Researcher: The feature that stands out on this target, UPF0102 protein EDD28_3362 from Actinomycetes, is a tryptophan on a helix, with a glutamate close by. How does the starting minibinder, 82 residues long, meet it?
Target sequence: MAAKDTLGRRGEDLAVAWAQEQGWSVLARNWRGERGEIDVVARDGDCLVVLEVKTRSSMVLGGPLAAVTPRKLARLRLLTGEWLARADEAGSSEAQGTGGRARGRGGGPSDVRIDVLGILWPDGSEPRLVHVRGAG
Starting binder sequence: MKYKLVEFDLSGDTPEAYLRAVLKLYKLISDDDDGELTEEEVEYFEQMIEILKNIAKFLIENVDEDLYEEMLKIVKKKRRKQ

Co-folded model of the target and the binder:
Amino acid sequence: MAAKDTLGRRGEDLAVAWAQEQGWSVLARNWRGERGEIDVVARDGDCLVVLEVKTRSSMVLGGPLAAVTPRKLARLRLLTGEWLARADEAGSSEAQGTGGRARGRGGGPSDVRIDVLGILWPDGSEPRLVHVRGAG
Amino acid sequence: MKYKLVEFDLSGDTPEAYLRAVLKLYKLISDDDDGELTEEEVEYFEQMIEILKNIAKFLIENVDEDLYEEMLKIVKKKRRKQ
Repeated sequence: MAAKDTLGRRGEDLAVAWAQEQGWSVLARNWRGERGEIDVVARDGDCLVVLEVKTRSSMVLGGPLAAVTPRKLARLRLLTGEWLARADEAGSSEAQGTGGRARGRGGGPSDVRIDVLGILWPDGSEPRLVHVRGAG
Repeated sequence: MKYKLVEFDLSGDTPEAYLRAVLKLYKLISDDDDGELTEEEVEYFEQMIEILKNIAKFLIENVDEDLYEEMLKIVKKKRRKQ
């Protein structure tokens, strides 16, 4: 249990470093919504990226992508909407005006994407990253 | 930090995108003449192949009629190129 938590944290640290190397702006880590948690929220230029990170040290218990299911992706889509709604509320509060609240009224990024980063990271070895762009 | 990266683009969420990713993974495994891939990495890619194939199958089986007809056109076009 403790080793599993440590590996997951190392994987998330690597994912953030990797995302920054791609030129992404990391907006949040372990962002908690009502429906669960987003591992990394970032911007790739004008595109909002919700990044799910899974790390395993071996294939013994299934690989890093075994736990990324259609149900998880659907939950991530709901969480993405929740994140965007909170960002829109914050923008409206700053404006203090009678700004519109209709969907798509210029309140966010030009595109939204859910990505998965699966990391196979054996002890003492170089990690293998598999980046699935646009998984959901 | 040093790492090895493989990337796939599944934007558009079409069966074709998923099948292209499957093909790329098969090629990575088959083209590994130098043995750069460990047994665990091969297993990882093979597991990913199965996941992507299952998603593609799900999309084909659950698409509306218009999308299904469009995919049929793609399949028929590829057969003619043989």

Modeller: Target W18 lies against binder Y3, in the loop before the binder's first strand, and Y3 also hydrogen-bonds to target E21. Binder strand 1 then pairs with the target strand running from L129 to R133, while binder helix 2 covers M59, L65 and V130. These structures and outcomes are all computed, not measured: "binding" here means a prediction, and whether any of these proteins really binds is unknown. The starting design is the first reference.

Researcher: Take the double mutant Y3M, E7Q. Y3 touches W18, P127 and L129, bonds to E21, and uses its backbone to bond to E126. E7, on strand 1, touches and hydrogen-bonds to H131. What follows?

Modeller: The mutant underperforms in silico, so the reference stays. The model finds no trustworthy placement, leaving no new contacts to read. One plausible factor is that methionine's side chain cannot hydrogen-bond to E21, though the two substitutions are not separated.

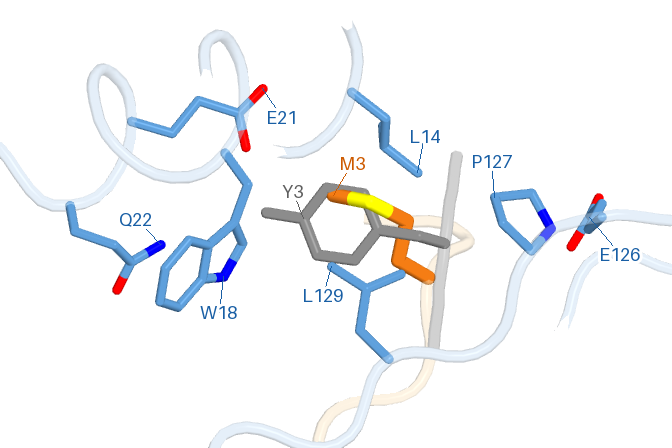
Close-up of Y3M, with the old side chain gray, the new one orange, and target residues L14, W18, E21, Q22, E126, P127 and L129 blue. In every panel, a dashed line is a polar contact in that particular model; a bond that most other predictions lack is treated as absent in the text.

Researcher: Now K2R, Y3R, L10F and M48E together. K2 touches E126, and Y3 is as before. L10, just after strand 1, packs against V132 and pairs with R133 through its backbone; M48, on helix 2, covers L65 and V130.

Modeller: Predicted binding is sharply reduced, and the reference is kept. Again the complex is not resolved with confidence. M48E would put a charge against greasy L65 and V130, which may contribute, but four substitutions share the blame.

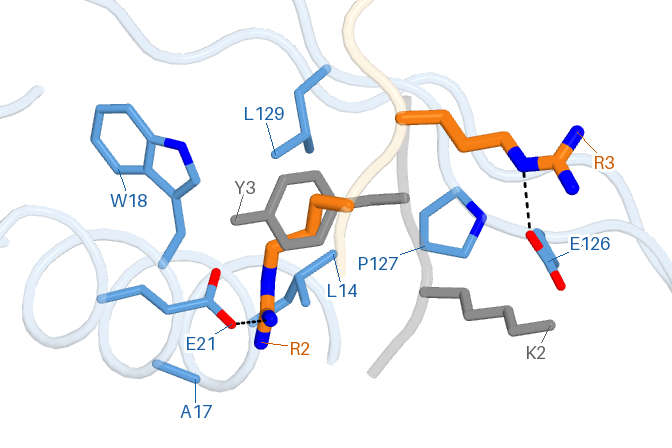
Close-up of Y3R and K2R, with target residues L14, A17, W18, E21, E126, P127 and L129.

Researcher: What about D9E with Y44M? D9, at the end of strand 1, touches R133. Y44, on helix 2, touches M59, P64, L65, L120, R128 and V130, and its side chain bonds to the backbone of G118.

Modeller: By the model, this mutant is less likely to bind; the reference holds. Its contacts cannot be read reliably. Methionine is greasy enough for much of this patch but lacks tyrosine's hydroxyl, a possible reason for the loss.

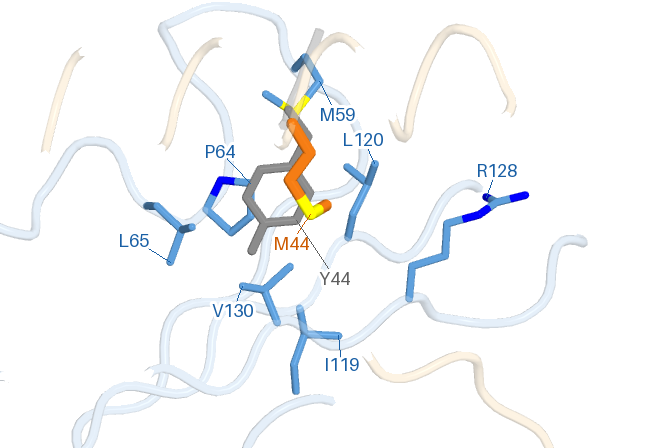
Close-up of Y44M, with target residues M59, P64, L65, I119, L120, R128 and V130.

Researcher: Next, L67M and K76R, both on helix 3, where neither old residue touches the target.

Modeller: The mutant outperforms the reference in silico and replaces it. Neither new residue reaches the target either. Elsewhere, E40's side chain gains a bond to the backbone of M59, while Y18 loses one to the backbone of A135. These contacts don't explain the gain.

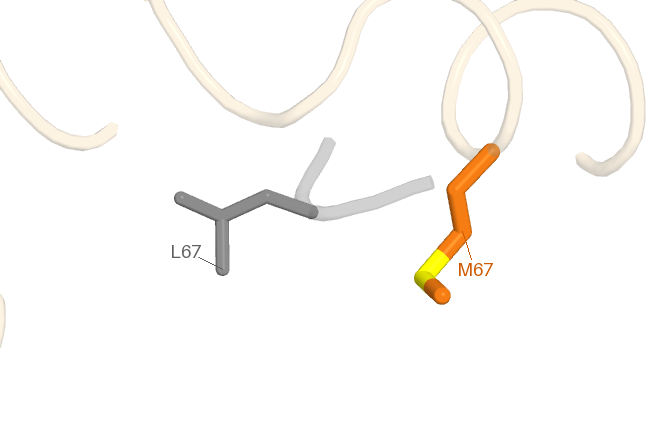
Close-up of L67M, the old binder laid onto the new pose, with no target residue near enough to draw.

Researcher: Staying on helix 3, consider E65L with Y68I. Neither position touches the target.

Modeller: The modelled interaction gets much weaker, so the reference is unchanged. No dependable arrangement emerges, and with both sites away from the interface, the contacts offer no explanation.

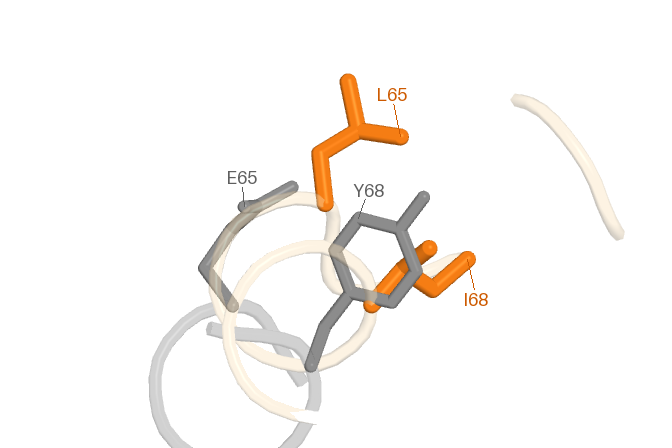
Close-up of E65L and Y68I, the variant laid onto the earlier design's pose, with no target residue near enough to draw.

Researcher: Then M1T, K4W, L10I and M48I. M1 touches L14 and A17. K4, on strand 1, touches E126 and R128, a like charge, and pairs through its backbone with P127 and L129. L10 still packs against V132, and M48 against L65.

Modeller: This one falls far below the reference, which stays: it is much less likely to bind, by the model. The predicted placement is too uncertain to interpret. K4W removes the like charge beside R128, but tryptophan's bulk may be hard to fit there; the other three substitutions could matter as well.

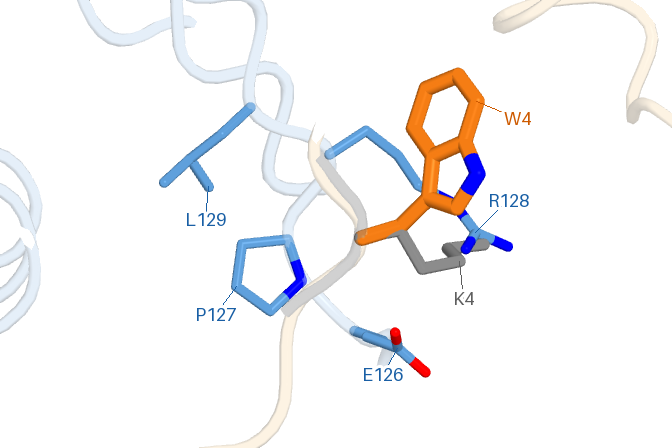
Close-up of K4W, with target residues E126, P127, R128 and L129.

Researcher: The same strand position comes up again in K4I, Q47M, Y68I and L72Y. Q47, on helix 2, touches M59, and its side chain bonds to the backbone of G63. Positions 68 and 72, on helix 3, touch nothing on the target.

Modeller: Predicted binding is improved, and all four substitutions are carried into the new reference. The pose shifts: M47 now covers M59, G118, I119, L120 and V130, while I4 keeps its backbone pairing and touches R128. E40 moves from S58 to P122 and S125. A nonpolar side chain at 47 probably suits this greasy patch better than glutamine, but the gain belongs to the set.

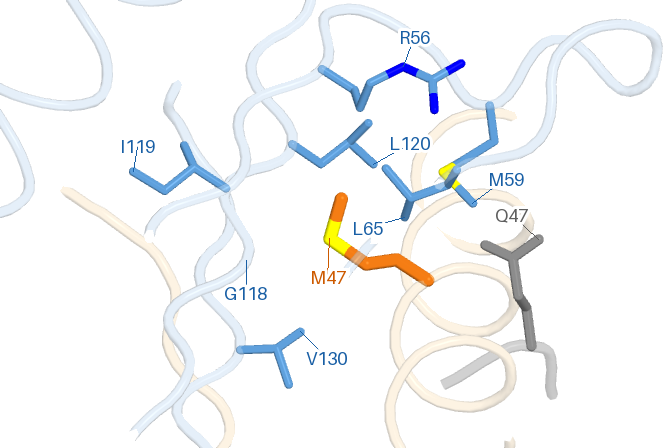
Close-up of Q47M, the old binder laid onto the new pose, with target residues R56, M59, L65, G118, I119, L120 and V130.

Researcher: How does D31K with E43D fare? D31, on helix 1, has no target contact. E43, on helix 2, touches S58 and M59, and its side chain bonds to the backbone of M59.

Modeller: Far worse than the reference, which remains in place; the modelled interaction weakens greatly. There is no reliable pose to compare. Aspartate keeps the charge at 43, and D31 sits away from the target, so the contacts don't show which substitution does the damage.

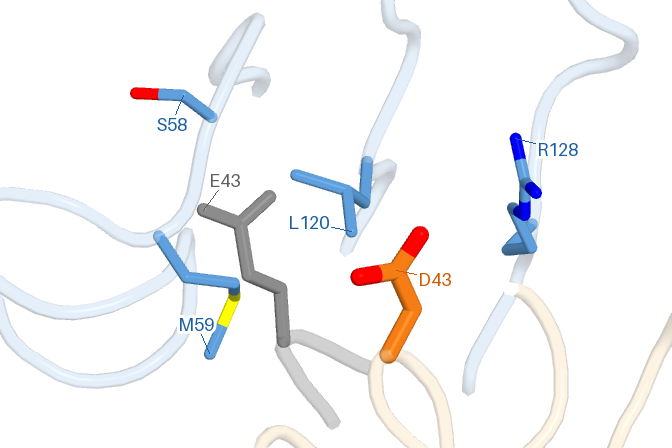
Close-up of E43D, with target residues S58, M59, L120 and R128.

Researcher: Now K2R, Y44T, M47Y and E50L. K2 has a salt bridge with E126. Y44 now touches R128, L129 and V130, with its side chain bonded to the backbone of L129. M47 covers the patch just described, and E50 touches L65.

Modeller: The mutant underperforms by a wide margin in silico, and none of it is adopted. The model cannot settle the interface. Threonine is much smaller than tyrosine, so Y44T probably sacrifices contact, but the four effects remain tangled.

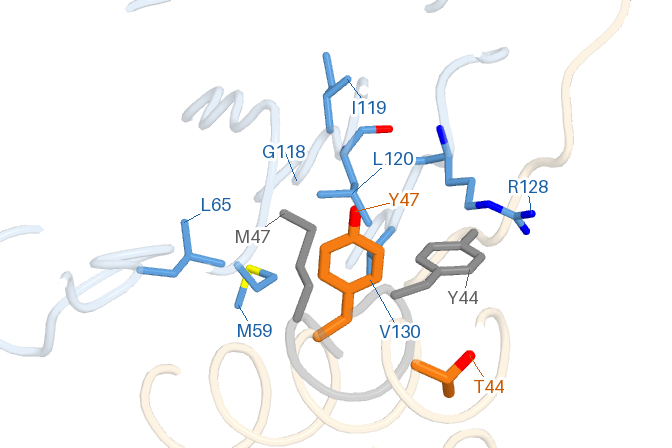
Close-up of M47Y and Y44T, the variant laid onto the earlier design's pose, with target residues M59, L65, G118, I119, L120, R128 and V130.

Researcher: Try I4L, E7L, Y44D and F58D. I4 touches R128, E7 bonds to H131, and Y44 is as before. F58, on helix 2, packs among P70, L73, A74, R77 and G136.

Modeller: Predicted binding drops steeply, leaving the reference where it was. No new contact can be trusted. A likely contributor is F58D, which exchanges a large aromatic for a small charged residue beside P70, L73 and A74.

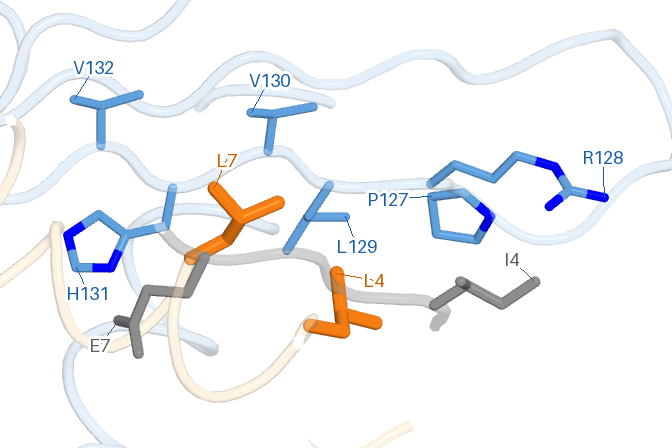
Close-up of I4L and E7L, the variant laid onto the earlier design's pose, with target residues P127, R128, L129, V130, H131 and V132.

Researcher: And L5I, E40N, E43D and M48I? L5, on strand 1, touches L129. E40 touches P122, bonds to S125 and has a salt bridge with R128. E43 still holds S58 and M59, and M48 touches V130.

Modeller: By the model, this mutant is more likely to bind, and it becomes the reference. I5 reaches W18 as well as L129, D43 adds L120 while keeping its bond to the backbone of M59, and I48 stays on V130. N40 keeps P122 and S125 but gives up the R128 salt bridge. Elsewhere, E7 pairs with R133 and E50 with R56; these opposite charges may help offset that loss.

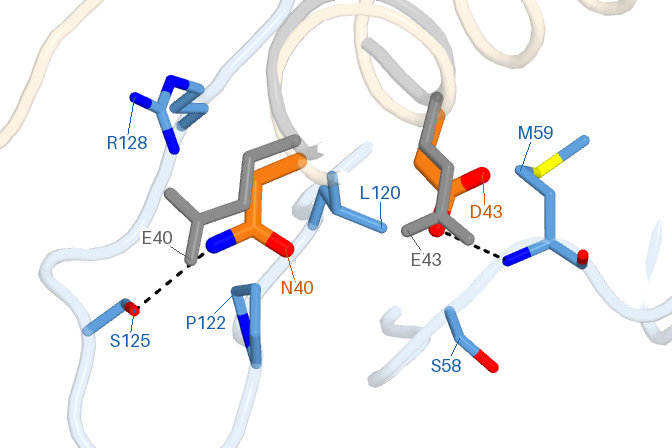
Close-up of E43D and E40N, with target residues S58, M59, L120, P122, S125 and R128.

Researcher: From there, V6K with E65L. V6, on strand 1, pairs through its backbone with L129 and H131; E65 has no target contact.

Modeller: The modelled interaction becomes far weaker, and the reference stands. K6 keeps the backbone pairing and L65 touches nothing, but F8 loses V130 and I4 loses R128. N40 leaves P122 and bonds to R128 instead. Lysine's charge may disturb the greasy packing around this strand.

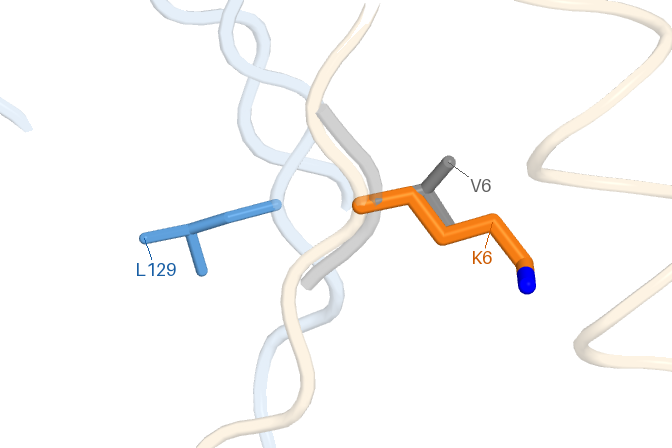
Close-up of V6K, with target residue L129.

Researcher: What of L59K, again with E65L? L59, near the end of helix 2, touches A135 and G136.

Modeller: The pair outperforms the reference in silico and takes its place. K59 keeps both contacts and adds a side-chain bond to the backbone of G134. L65 still touches nothing, and I55 loses V116. The new polar contact is a reasonable explanation, although E65L is not tested separately.

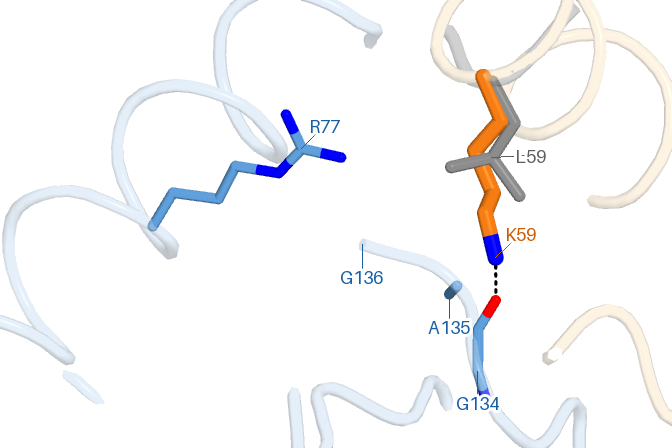
Close-up of L59K, with target residues R77, G134, A135 and G136.

Researcher: Consider I4T with K59L, then. I4 touches R128 and pairs through its backbone with P127 and L129; K59 holds G134, A135 and G136.

Modeller: Predicted binding is reduced, so the reference keeps both old residues. T4 retains the backbone pairing but loses R128, and L59 only grazes R77 and A135. V6 also loses V130. Leucine cannot replace lysine's side-chain hydrogen bond, which probably counts against it.

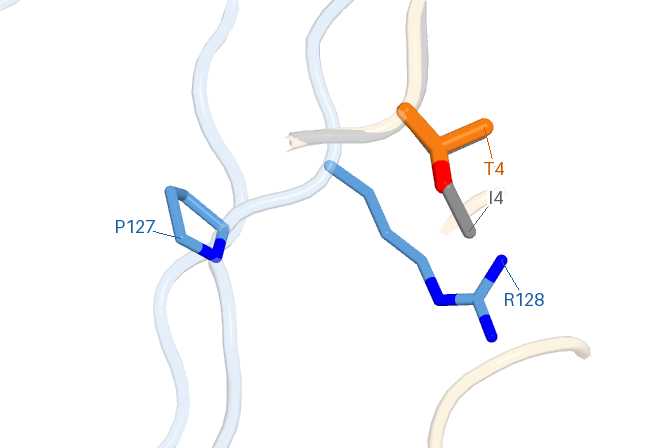
Close-up of I4T, with target residues P127 and R128.

Researcher: Here is a broader set: M1Y, Y3K, L10A and I55L. M1 touches W121 and P127. Y3 still holds W18, E21, P127 and L129, L10 packs against V132, and I55, on helix 2, touches V132 and A135.

Modeller: It is much less likely to bind, by the model, and the reference remains. Y1 touches nothing, K3 only skims R128, A10 keeps just its backbone bond to R133, and L55 loses V132. N40 also loses S125, and both E46 and M47 lose M59. Lysine has no aromatic ring to set against W18, a plausible part of the loss.

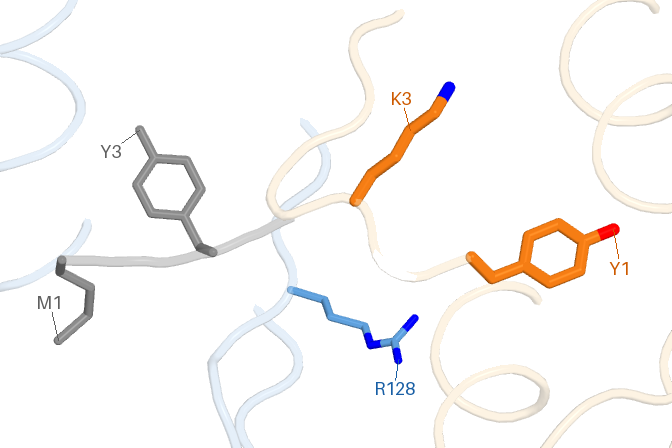
Close-up of Y3K and M1Y, the old binder laid onto the new pose, with target residue R128.

Researcher: Does S11T with D43E change much? S11, in the loop after strand 1, sits only lightly against R113, R133 and G134. D43 touches S58, M59 and L120 and bonds to the backbone of M59.

Modeller: Predicted binding is essentially unchanged, and the reference stays. T11 touches R133. E43 bonds to S58 rather than to the backbone of M59 and loses L120, while N40 loses S125. These small gains and losses may roughly cancel.

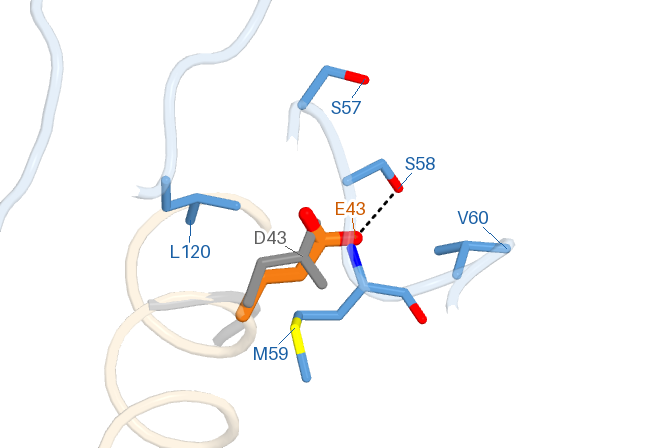
Close-up of D43E, with target residues S57, S58, M59, V60 and L120.

Researcher: Next come S11N, D43V, E50W and F58W. S11 and D43 are as just described. E50 has its salt bridge with R56 and touches A67; F58 fills its place among P70, L73, A74, R77 and G136.

Modeller: The mutant lands far below the reference, which is retained, and its predicted binding is heavily reduced. Nothing about its interface can be read with confidence. Tryptophan at 50 cannot form the salt bridge with R56, one likely cost among several.

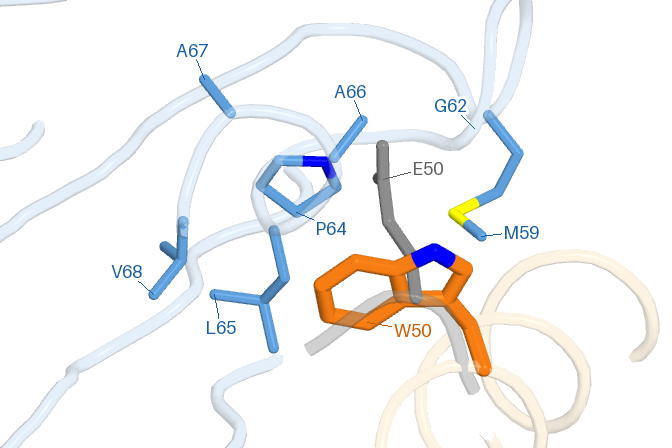
Close-up of E50W, with target residues M59, G62, P64, L65, A66, A67 and V68.

Researcher: And M47V with K59Y? M47 covers M59, G118, I119 and L120, and K59 holds G134, A135 and G136.

Modeller: The modelled interaction gets much weaker, so neither substitution is kept. V47 merely brushes L65. Y59 bonds to R77 and to the backbone of A135, and still touches A135 and G136. V6 loses V130, N40 loses S125 and E46 loses M59. Valine's shorter side chain probably leaves the patch under 47 poorly covered.

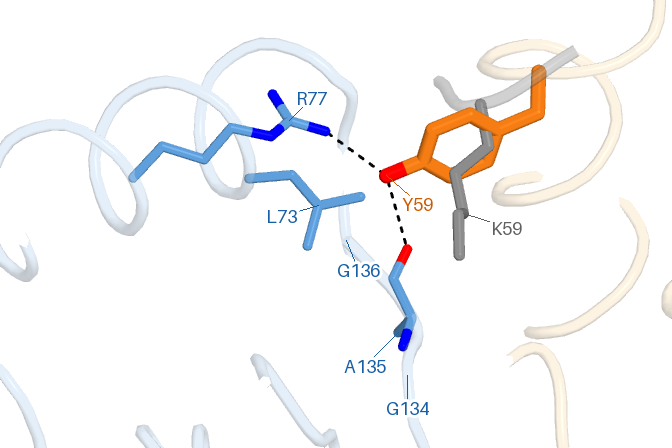
Close-up of K59Y, with target residues L73, R77, G134, A135 and G136.

Researcher: Consider D43E, M47L, E50D and K59L, with the old contacts at all four sites as already described.

Modeller: This combination underperforms badly in silico, and the reference holds. E43 bonds to S58, and L47 keeps all four of M47's contacts. D50 trades the R56 salt bridge for a bond to the backbone of A67, while L59 touches nothing. V6 loses V130, L52 loses V132, and N54 loses its bond to the backbone of V68. The lost polar contacts at 50 and 59 may explain part of the drop.

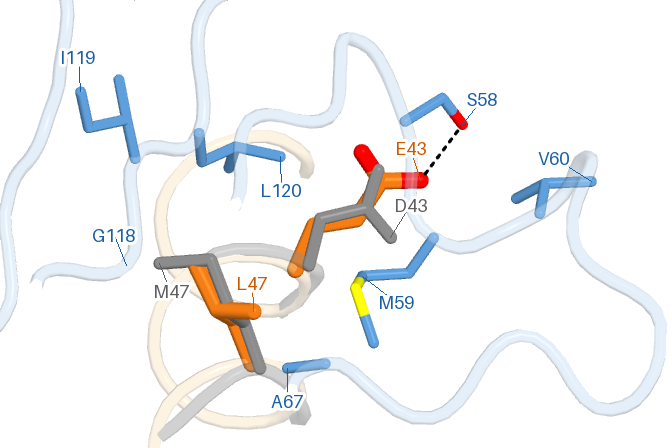
Close-up of M47L and D43E, with target residues S58, M59, V60, A67, G118, I119 and L120.

Researcher: Which design stands highest overall?

Modeller: The mutant that added L59K and E65L. Its predicted binding is far better than the starting design's, and its modelled interface is confident.
Best design sequence: MKYIIVEFDLSGDTPEAYLRAVLKLYKLISDDDDGELTENEVDYFEMIIEILKNIAKFKIENVDLDMIEEMYKIVRKKRRKQ

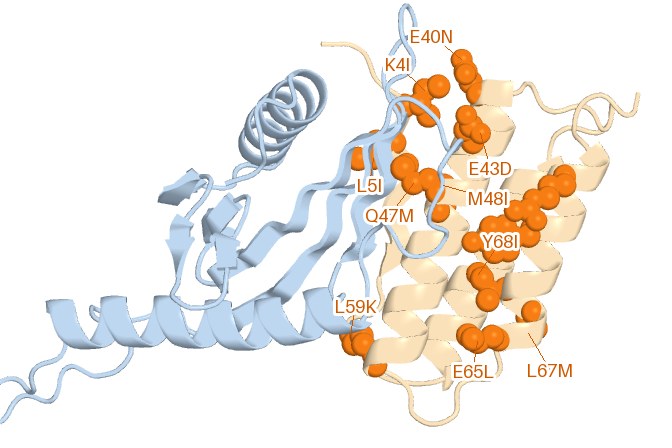
The whole complex, with the target pale blue, the binder pale orange, and side chains that differ from the start shown as orange spheres.

Researcher: What, then, does this target want from a binder?

Modeller: The predictions favor a tyrosine at 3, where it meets W18 and E21; methionine, arginine and lysine all appear in weaker mutants. They favor a strand paired with L129 to R133, with isoleucine at 4, valine at 6 and glutamate at 7 facing H131 and R133. Leucine at 10 covers V132, and no replacement tried there does well.

On helix 2, the predictions favor tyrosine at 44, methionine at 47 and phenylalanine at 58, each filling a largely greasy surface. Near the edges, polar groups suit better: glutamate at 50 for R56, and lysine at 59 for the backbone of G134. At 43, aspartate and glutamate look nearly interchangeable.

What to avoid is charge facing the greasy patches, small side chains where broad contact is needed, and loss of the polar contacts at the rim. Most of these substitutions are tested in groups, so the lessons for single positions remain tentative. Helix 3 calls for particular caution: changes there accompany both gains and losses without touching the target.